# Designing an antibody against a Rieske domain

How do you grip a surface made mostly of loops, where charged side chains sit beside histidine, proline and tryptophan rings and exposed backbone? Polar groups need partners to repay the cost of shedding water, while rings need a close fit. That is the problem posed by this Rieske 2Fe-2S domain-containing protein from Acidobacteriota. All structures and binding effects here are computed, not measured.

Target: MEIKSQLADTTSSSTQTEALKGNQFHVKDVPAGSSLLVGDAVVFNAAGSFCATQAKCPHKQGPLNEGSFDGSTVTCPWHGSQFNVCSGAVLRGPAVDALKTYSVVVVEGEIGRVEAV

Starting Fv: VH: EVQLQESGPSLVKPSQTLSLTCSVTGDSNDDDEWSWIRKFPGNKLEYMGYISDNGWTNYHPSLKSRISITRDTSKNQHYLQLSSVTTEDTATYYCANDDGEYWGEGTLVTVSA VL: DIVLTQSPATLSVTPGDSVSLSCRASQSVHKVLHWYQQKSHESPRLLIKYATESVSGIPSRFSGSGSGTDFTLSINSVETEDFGMYFCQQSAFGQTTFGGGTKLEIK

Here is the predicted structure of the unmutated complex.
């Protein structure tokens, strides 16, 4: 599990470059009104606030990262269930279960990290 | 094995309401959506809408003012009502699960004066 | 509405030929596209779901490809039982539409 190749070799500048961990993303890659699959979660930029949810619709596992997002609501591309991306609440069925949500921590405005709540 | 069967009148007069029943037998998935589809003369298929097991409905926009899909879970039946029919509603009507794995045999409904 | 255009309208082949049927969407449906066969006096039969996924009980000679707007159903070595109508269906966001169909007939 070595990713270094990987990068700059640690002997001379090992501390300068780091690969993103599987629960991380670059803030610049998720501008307002957009979303990004990060590991098993989707990160949404809801009007400047990052919210994260499970990536699969609880109805029949449709991929929410491929759905539409209007800045607050994600619509599943399979059957059209709708959810608030920050609270996970179901806004329109056929889904009945809310989305599992995660917290997002931003480090120095550059790296976001998805964490269990 | 899941089986679906449509039933209802084969002849309906213009301006009346077309009413059909879909009966589901066998071991069905509780998560299914139950849809209605019709096939016009000339082999054109039109999706009409669905109802989920928990009662959510989704209708084709062109039919939204005239269509109602309901269910009776105790009888394992789903119902189609289409109001204010015209001769343009003449078609073979199918019920199916929305994933498309199970279809009824279809029933021809003619709208004629 | 998303319009699905199927081509050709009719395809005449000899058993044993391999064929491809086209479905083009007027806007992207991602991979939410399904293929059905309908023979005379029968109900539609699902062949391929989500553009490429196999369906239990369907012969392996049927396969699907594509995403976005351009989709193909392939039949390797057509058998006599395969003649009939073929429809594509998109159901993206629960807004389902069907293509006009392709008739596969014996040459």
């Amino acid at each position: 599990m070595e990713i270094k190749s990987q990068l700059a070799d640690t002997t001379s500048s090992s501390t300068q470059t780091e690969a993103l961990k599987g629960n991380q993303f670059h803030v610049k890659d998720v501008p307002a009104g957009s979303s990004l699959l990060v590991g098993d979660a989707v990160v949404f930029n809801a009007a400047g606030s990052f919210c994260a949810t499970q990536a699969k619709c609880p109805h029949k596992q449709g991929p929410l990262n491929e759905g539409s997002f209007d800045g607050s609501t994600v619509t599943c591309p399979w059957h059209g269930s709708q959810f608030n991306v920050c609270s996970g609440a179901v806004l329109r069925g056929p889904a009945v279960d809310a989305l599992k949500t995660y917290s997002v921590v931003v480090v120095e405005g550059e790296i976001g990290r998805v964490e269990a709540v | 094995e899941v089986q679906l069967q449509e039933s209802g009148p084969s002849l309906v007069k213009p301006s009346q309401t077309l009413s059909l029943t879909c009966s589901v037998t066998g071991d069905s998935n509780d998560d299914d959506e139950w849809s209605w589809i019709r096939k016009f003369p000339g082999n054109k298929l039109e999706y009409m809408g669905y109802i989920s097991d928990n009662g959510w409905t989704n209708y084709h926009p062109s039919l939204k003012s005239r269509i109602s899909i309901t269910r009776d879970t105790s009888k394992n039946q789903h119902y189609l009502q289409l109001s204010s029919v015209t001769t343009e509603d003449t078609a073979t009507y199918y019920c199916a699960n929305d994933d498309g794995e199970y279809w009824g045999e279809g029933t021809l409904v003619t709208v004629s004066a | 509405d998303i319009v699905l255009t199927q081509s050709p309208a009719t395809l005449s082949v000899t058993p044993g030929d391999s064929v491809s049927l086209s479905c083009r969407a007027s806007q992207s449906v991602h991979k939410v596209l399904h293929w059905y066969q309908q023979k005379s006096h029968e109900s539609p039969r699902l062949l391929i779901k989500y553009a490429t996924e196999s369906v239990s009980g369907i012969p392996s000679r049927f396969s699907g490809s594509g995403s976005g707007t351009d989709f193909t159903l392939s039949i390797n070595s057509v058998e006599t039982e395969d003649f009939g109508m073929y429809f594509c269906q998109q159901s993206a966001f629960g807004q389902t539409t069907f293509g006009g169909g392709t008739k596969l007939e014996i040459k």

HC and LC mark the antibody's heavy and light chains, each numbered sequentially. Every mutant is built on and compared with the baseline, the best design so far.

## 1. HC E33T, W56H; LC Y50L, F93N

With these four swaps, predicted binding is far weaker. In the baseline, HC Glu33 (CDR-H1) bonds to target His59 and Lys60, and HC Trp56 (CDR-H2) covers target Arg92 to Pro94. LC Tyr50 (CDR-L2) meets target Trp78, while LC Phe93 (CDR-L3) lies across target Gly67, Ser68 and Thr75 to Pro77. All four side chains shrink, and the mutant has no reliable placement.

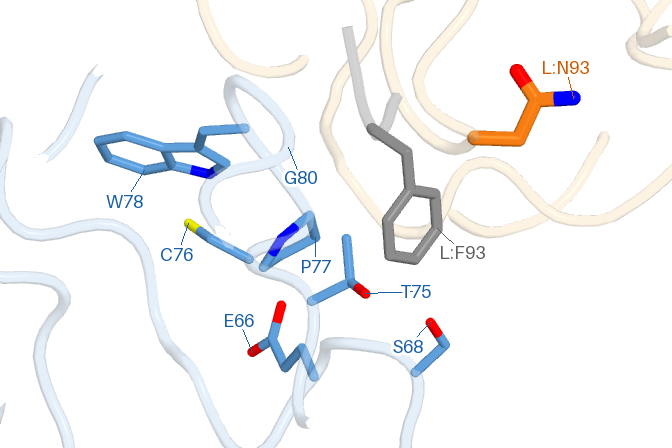
LC F93N, laid onto the baseline pose near target Thr75 to Trp78, with the old side chain gray, the new one orange and the target blue. Throughout, dashed lines are the polar contacts of just the one model drawn; a bond that most other predictions lack is treated as absent in the text.

## 2. HC W56Y; LC F93I

This pair makes a much poorer predicted binder. Its docking is uncertain, but branched isoleucine may be a bad substitute for the flat LC Phe93 ring against target Thr75 to Pro77. The accompanying HC swap prevents firm blame.

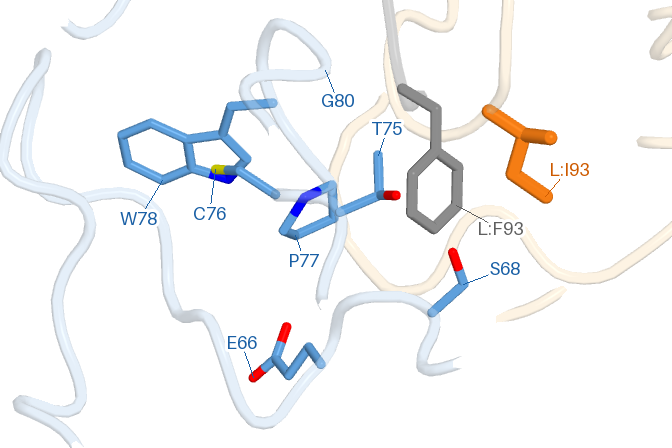
LC F93I, overlaid on the baseline pose beside target Ser68 and Thr75 to Pro77.

## 3. HC D31V, E33Y, Y50I, S52L

The mutant is inferior by the score. It removes two CDR-H1 acids that engage target Lys60, Asp31 through a backbone hydrogen bond and Glu33 through a salt bridge. It also reshapes two CDR-H2 residues that graze target Pro94. Without a trustworthy pose, the cause stays open.

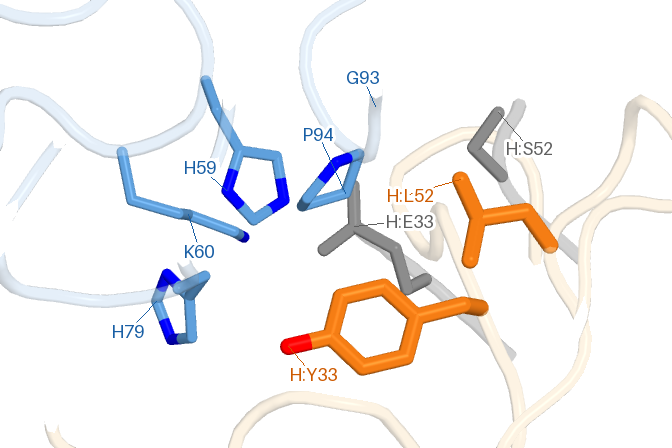
HC E33Y and S52L near target His59, Lys60, His79 and Pro94.

## 4. LC Y50R, F93L

Predicted binding weakens. The rings facing target Trp78 and Pro77 both go, and no convincing complex emerges. Leucine stays hydrophobic, so perhaps shape matters, though the arginine could equally be responsible.

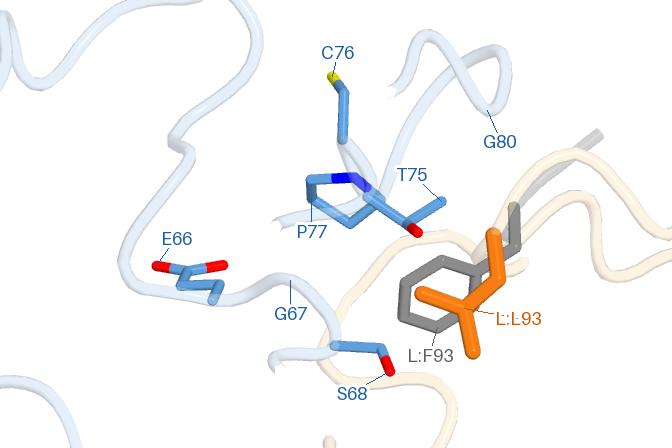
LC F93L beside target Gly67, Ser68 and Thr75 to Pro77.

## 5. HC W56Y

On its own, this swap leaves predicted binding about the same, and the baseline stays. Tyrosine keeps tryptophan's contact with target Gly93 and Pro94 but gives up Arg92. A smaller ring seems sufficient, which points to LC F93I as the likelier problem in mutant 2.

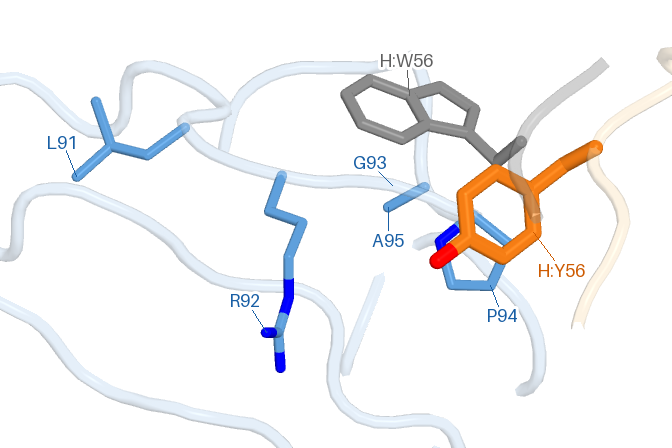
HC W56Y against target Arg92, Gly93 and Pro94.

## 6. HC S52A, D99M; LC Y50V, S91T

Together these give a poorer predicted binder. HC Asp99 (CDR-H3) loses the charge that paired it with target Lys60, and LC Tyr50 loses the ring that met target Trp78. Both serines were only marginal contacts. The pose is too uncertain to separate these effects.

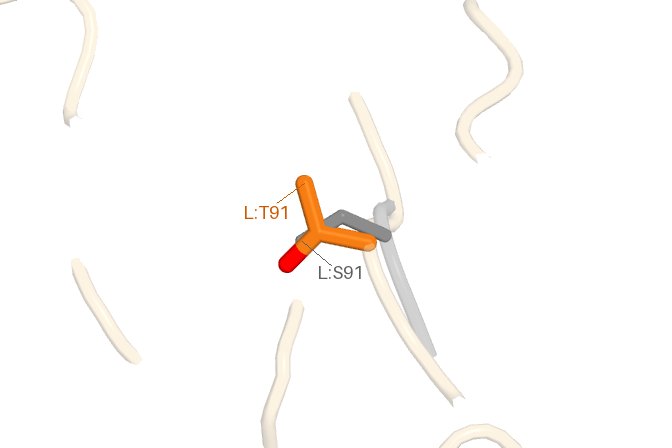
LC S91T, with no target residue close enough to draw.

## 7. HC D32S, E33Y

The score is essentially level, so neither swap is kept. Both CDR-H1 salt bridges to target Lys60 disappear, as does the one from HC Asp99. In exchange, HC Tyr33 rests against target His59 and His79, and HC Asp31 and Asn54 gain hydrogen bonds. These new contacts may offset the lost charge pairs.

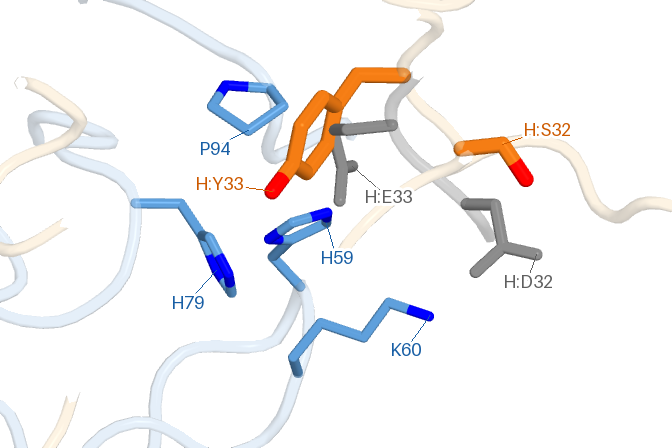
HC E33Y and D32S near target His59, Lys60 and His79.

## 8. HC S52G, N54G; LC Y50N, F93M

Predicted binding is much weaker here. HC Asn54 had hydrogen-bonded to the backbone of target Pro94 and touched Val96. Two glycines may loosen CDR-H2 just as both LC rings are lost, but the model cannot settle on a pose.

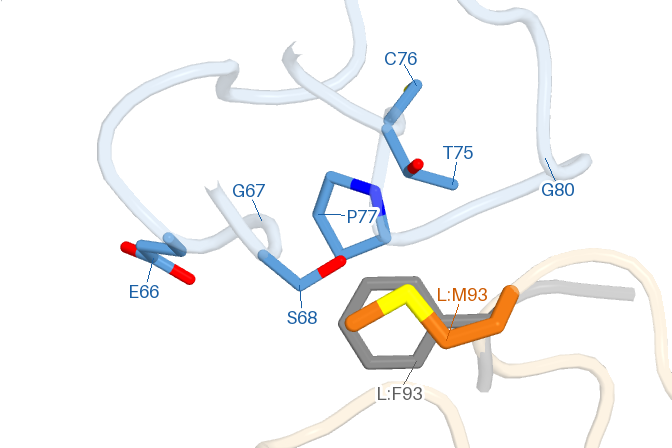
LC F93M near target Gly67, Ser68 and Thr75 to Pro77.

## 9. LC Y50M, F93R

By the score, this mutant is far inferior. Flexible chains replace the rigid rings at target Trp78 and Pro77, and arginine brings charge to a largely uncharged patch. That explanation is tentative, since the docking is again unresolved.

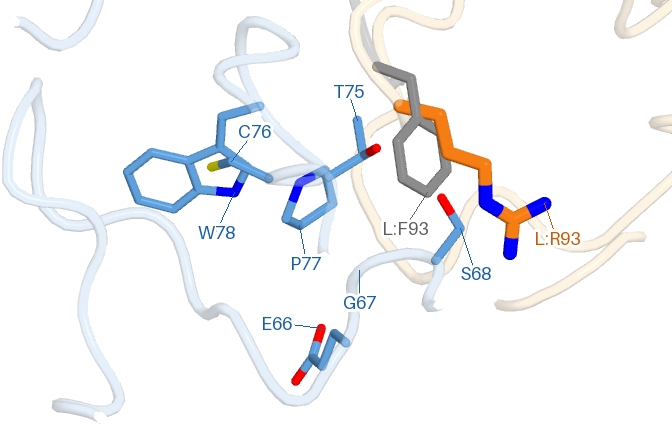
LC F93R beside target Glu66 and Thr75 to Trp78.

## 10. HC N58D, D98L

Predicted binding is stronger, and both swaps enter the baseline. In CDR-H2, Asp58 turns a glancing contact with target Arg92 into a salt bridge. In CDR-H3, Leu98 sits against target His79, which aspartate only brushed. Either gain could outweigh the lost bridge from HC Asp32 to target Lys60.

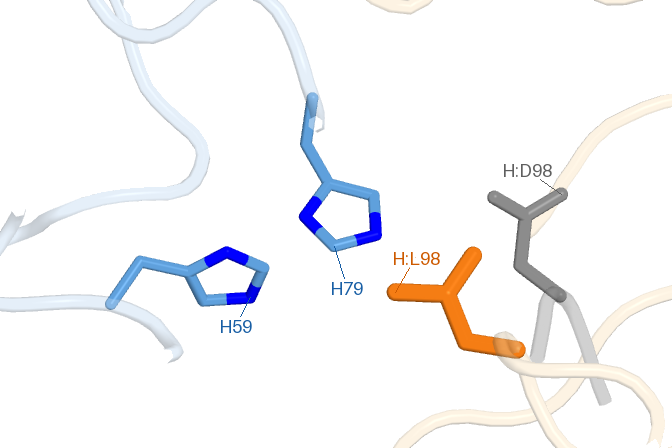
HC D98L next to target His59 and His79.

## 11. HC D58P, L98F

The result is a far poorer predicted binder. HC Phe98 reaches both target His59 and His79, and LC Tyr50 gains contact with His79. However, HC Pro58 drops the bridge to target Arg92 and may distort its own backbone, while HC Glu33 loses its packing with target His59. Extra ring contacts do not guarantee improvement.

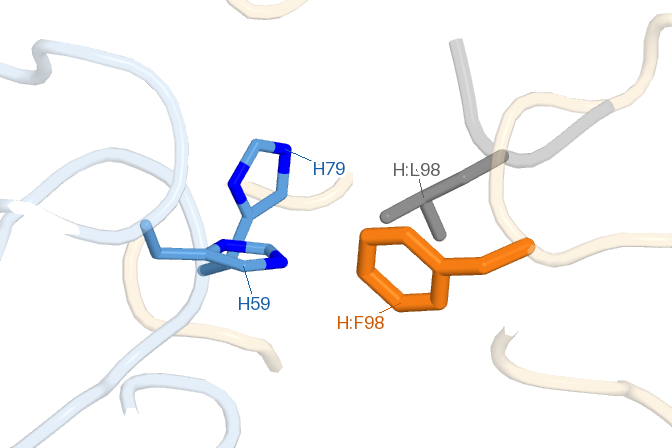
HC L98F with target His59 and His79.

## 12. LC H30L

This single swap is superior by the score and joins the baseline. The CDR-L1 histidine had no stable contact, whereas leucine lightly meets target Glu66 and Pro77. A little nonpolar cover at the rim may help, although so light a touch explains the gain only partly.

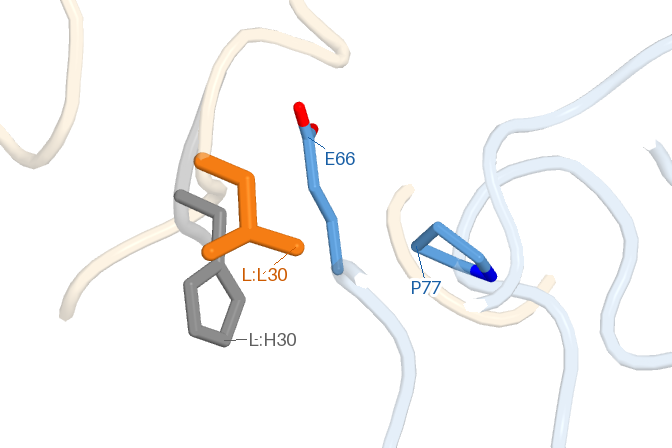
LC H30L near target Glu66 and Pro77.

## 13. HC L98N; LC S91D

Predicted binding becomes far weaker. HC Asn98 retains only a trace of leucine's contact with target His79, and HC Asp99 loses a hydrogen bond to that histidine. LC Asp91 (CDR-L3) sits at the edge of target Pro77 to His79 with no clear bonding partner, plausibly a costly place for a charge.

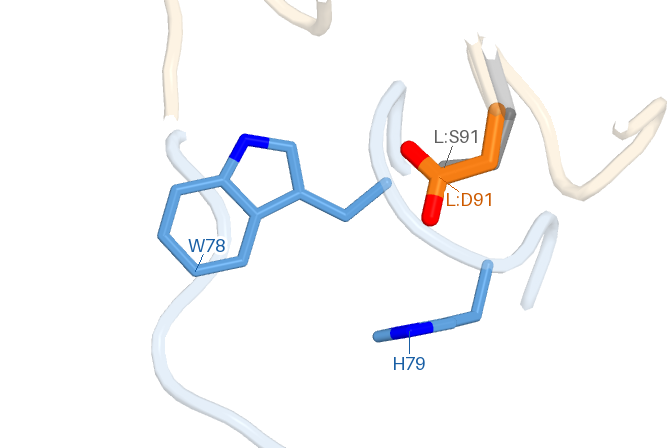
LC S91D near target Trp78 and His79.

## 14. HC G55D, L98D; LC A92I, F93Y

These swaps yield a better predicted binder, and all four carry forward. LC Tyr93 keeps a ring against target Thr75 to Pro77 and the backbone bond to Pro77. It loses target Gly67, but reaches Gly80 and hydrogen-bonds to the Ser68 backbone. Next door, LC Ile92 presses against target Pro77, which alanine only skimmed.

HC position 98 returns to aspartate, now hydrogen-bonding to target His79 as HC Asp99 lets go, so leucine is not essential. HC Asp55 (CDR-H2), like the glycine before it, makes no lasting contact. No one swap can take the credit.

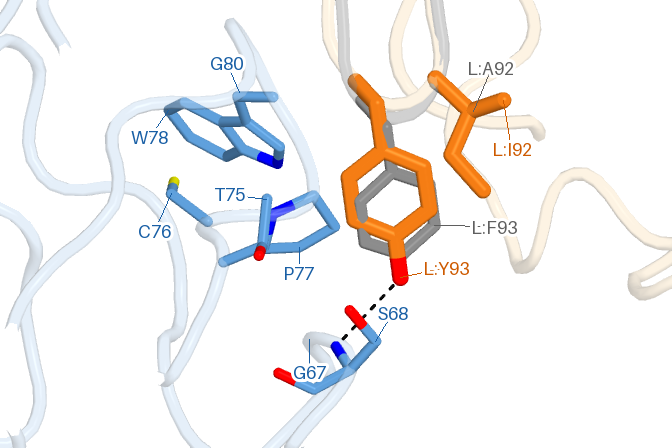
LC F93Y and A92I against target Ser68, Thr75 to Pro77 and Gly80.

## 15. HC W56S

Predicted binding is weaker with serine. Contact with target Arg92, Gly93 and Pro94 vanishes, and a regained salt bridge from HC Asp99 to target Lys60 does not compensate. Since tyrosine was tolerated earlier, this loop probably needs a broad face over it.

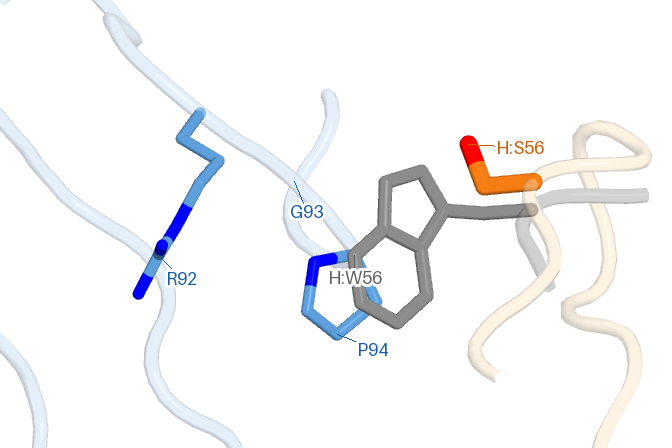
HC W56S opposite target Arg92, Gly93 and Pro94.

## 16. HC D32K

The score hardly moves, and the baseline stands. By now HC Asp32 only skirts target Lys60, and lysine makes no persistent contact, which may explain why reversing the charge matters so little.

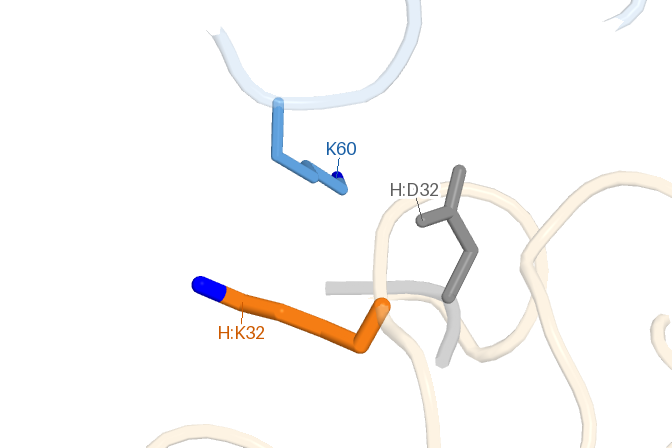
HC D32K near target Lys60.

## What this target wants

Mutant 14 is the overall best, a far better predicted binder than the start, with a confidently modelled interface. It carries HC G55D and N58D plus LC H30L, A92I and F93Y.

Final Fv: VH: EVQLQESGPSLVKPSQTLSLTCSVTGDSNDDDEWSWIRKFPGNKLEYMGYISDNDWTDYHPSLKSRISITRDTSKNQHYLQLSSVTTEDTATYYCANDDGEYWGEGTLVTVSA VL: DIVLTQSPATLSVTPGDSVSLSCRASQSVLKVLHWYQQKSHESPRLLIKYATESVSGIPSRFSGSGSGTDFTLSINSVETEDFGMYFCQQSIYGQTTFGGGTKLEIK

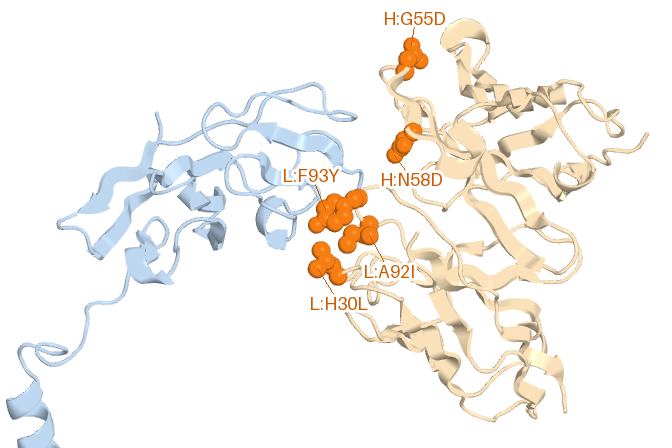
The whole final complex, with the target pale blue, the binder pale orange and side chains that differ from the start as orange spheres.

The predictions favor an aromatic at LC 93 over target Thr75 to Pro77, with tyrosine able to bond to the Ser68 backbone. They also favor a ring at HC 56 over target Gly93 and Pro94. Nonpolar LC Leu30 and Ile92 cover target Glu66 and Pro77, while LC Val32, Tyr50 and the Gly94 backbone hold target Trp78.

Target His59 and His79 accept either hydrogen bonds, as from HC Glu33 and Asp98, or close packing. Salt bridges look more negotiable: neither those to target Lys60 nor the one to Arg92 features in the final model.

The clearest thing to avoid is serine at HC 56. Nonaromatic residues at LC 50 or 93, proline at HC 58 and aspartate at LC 91 also look unfavorable, though each was tested only alongside other swaps.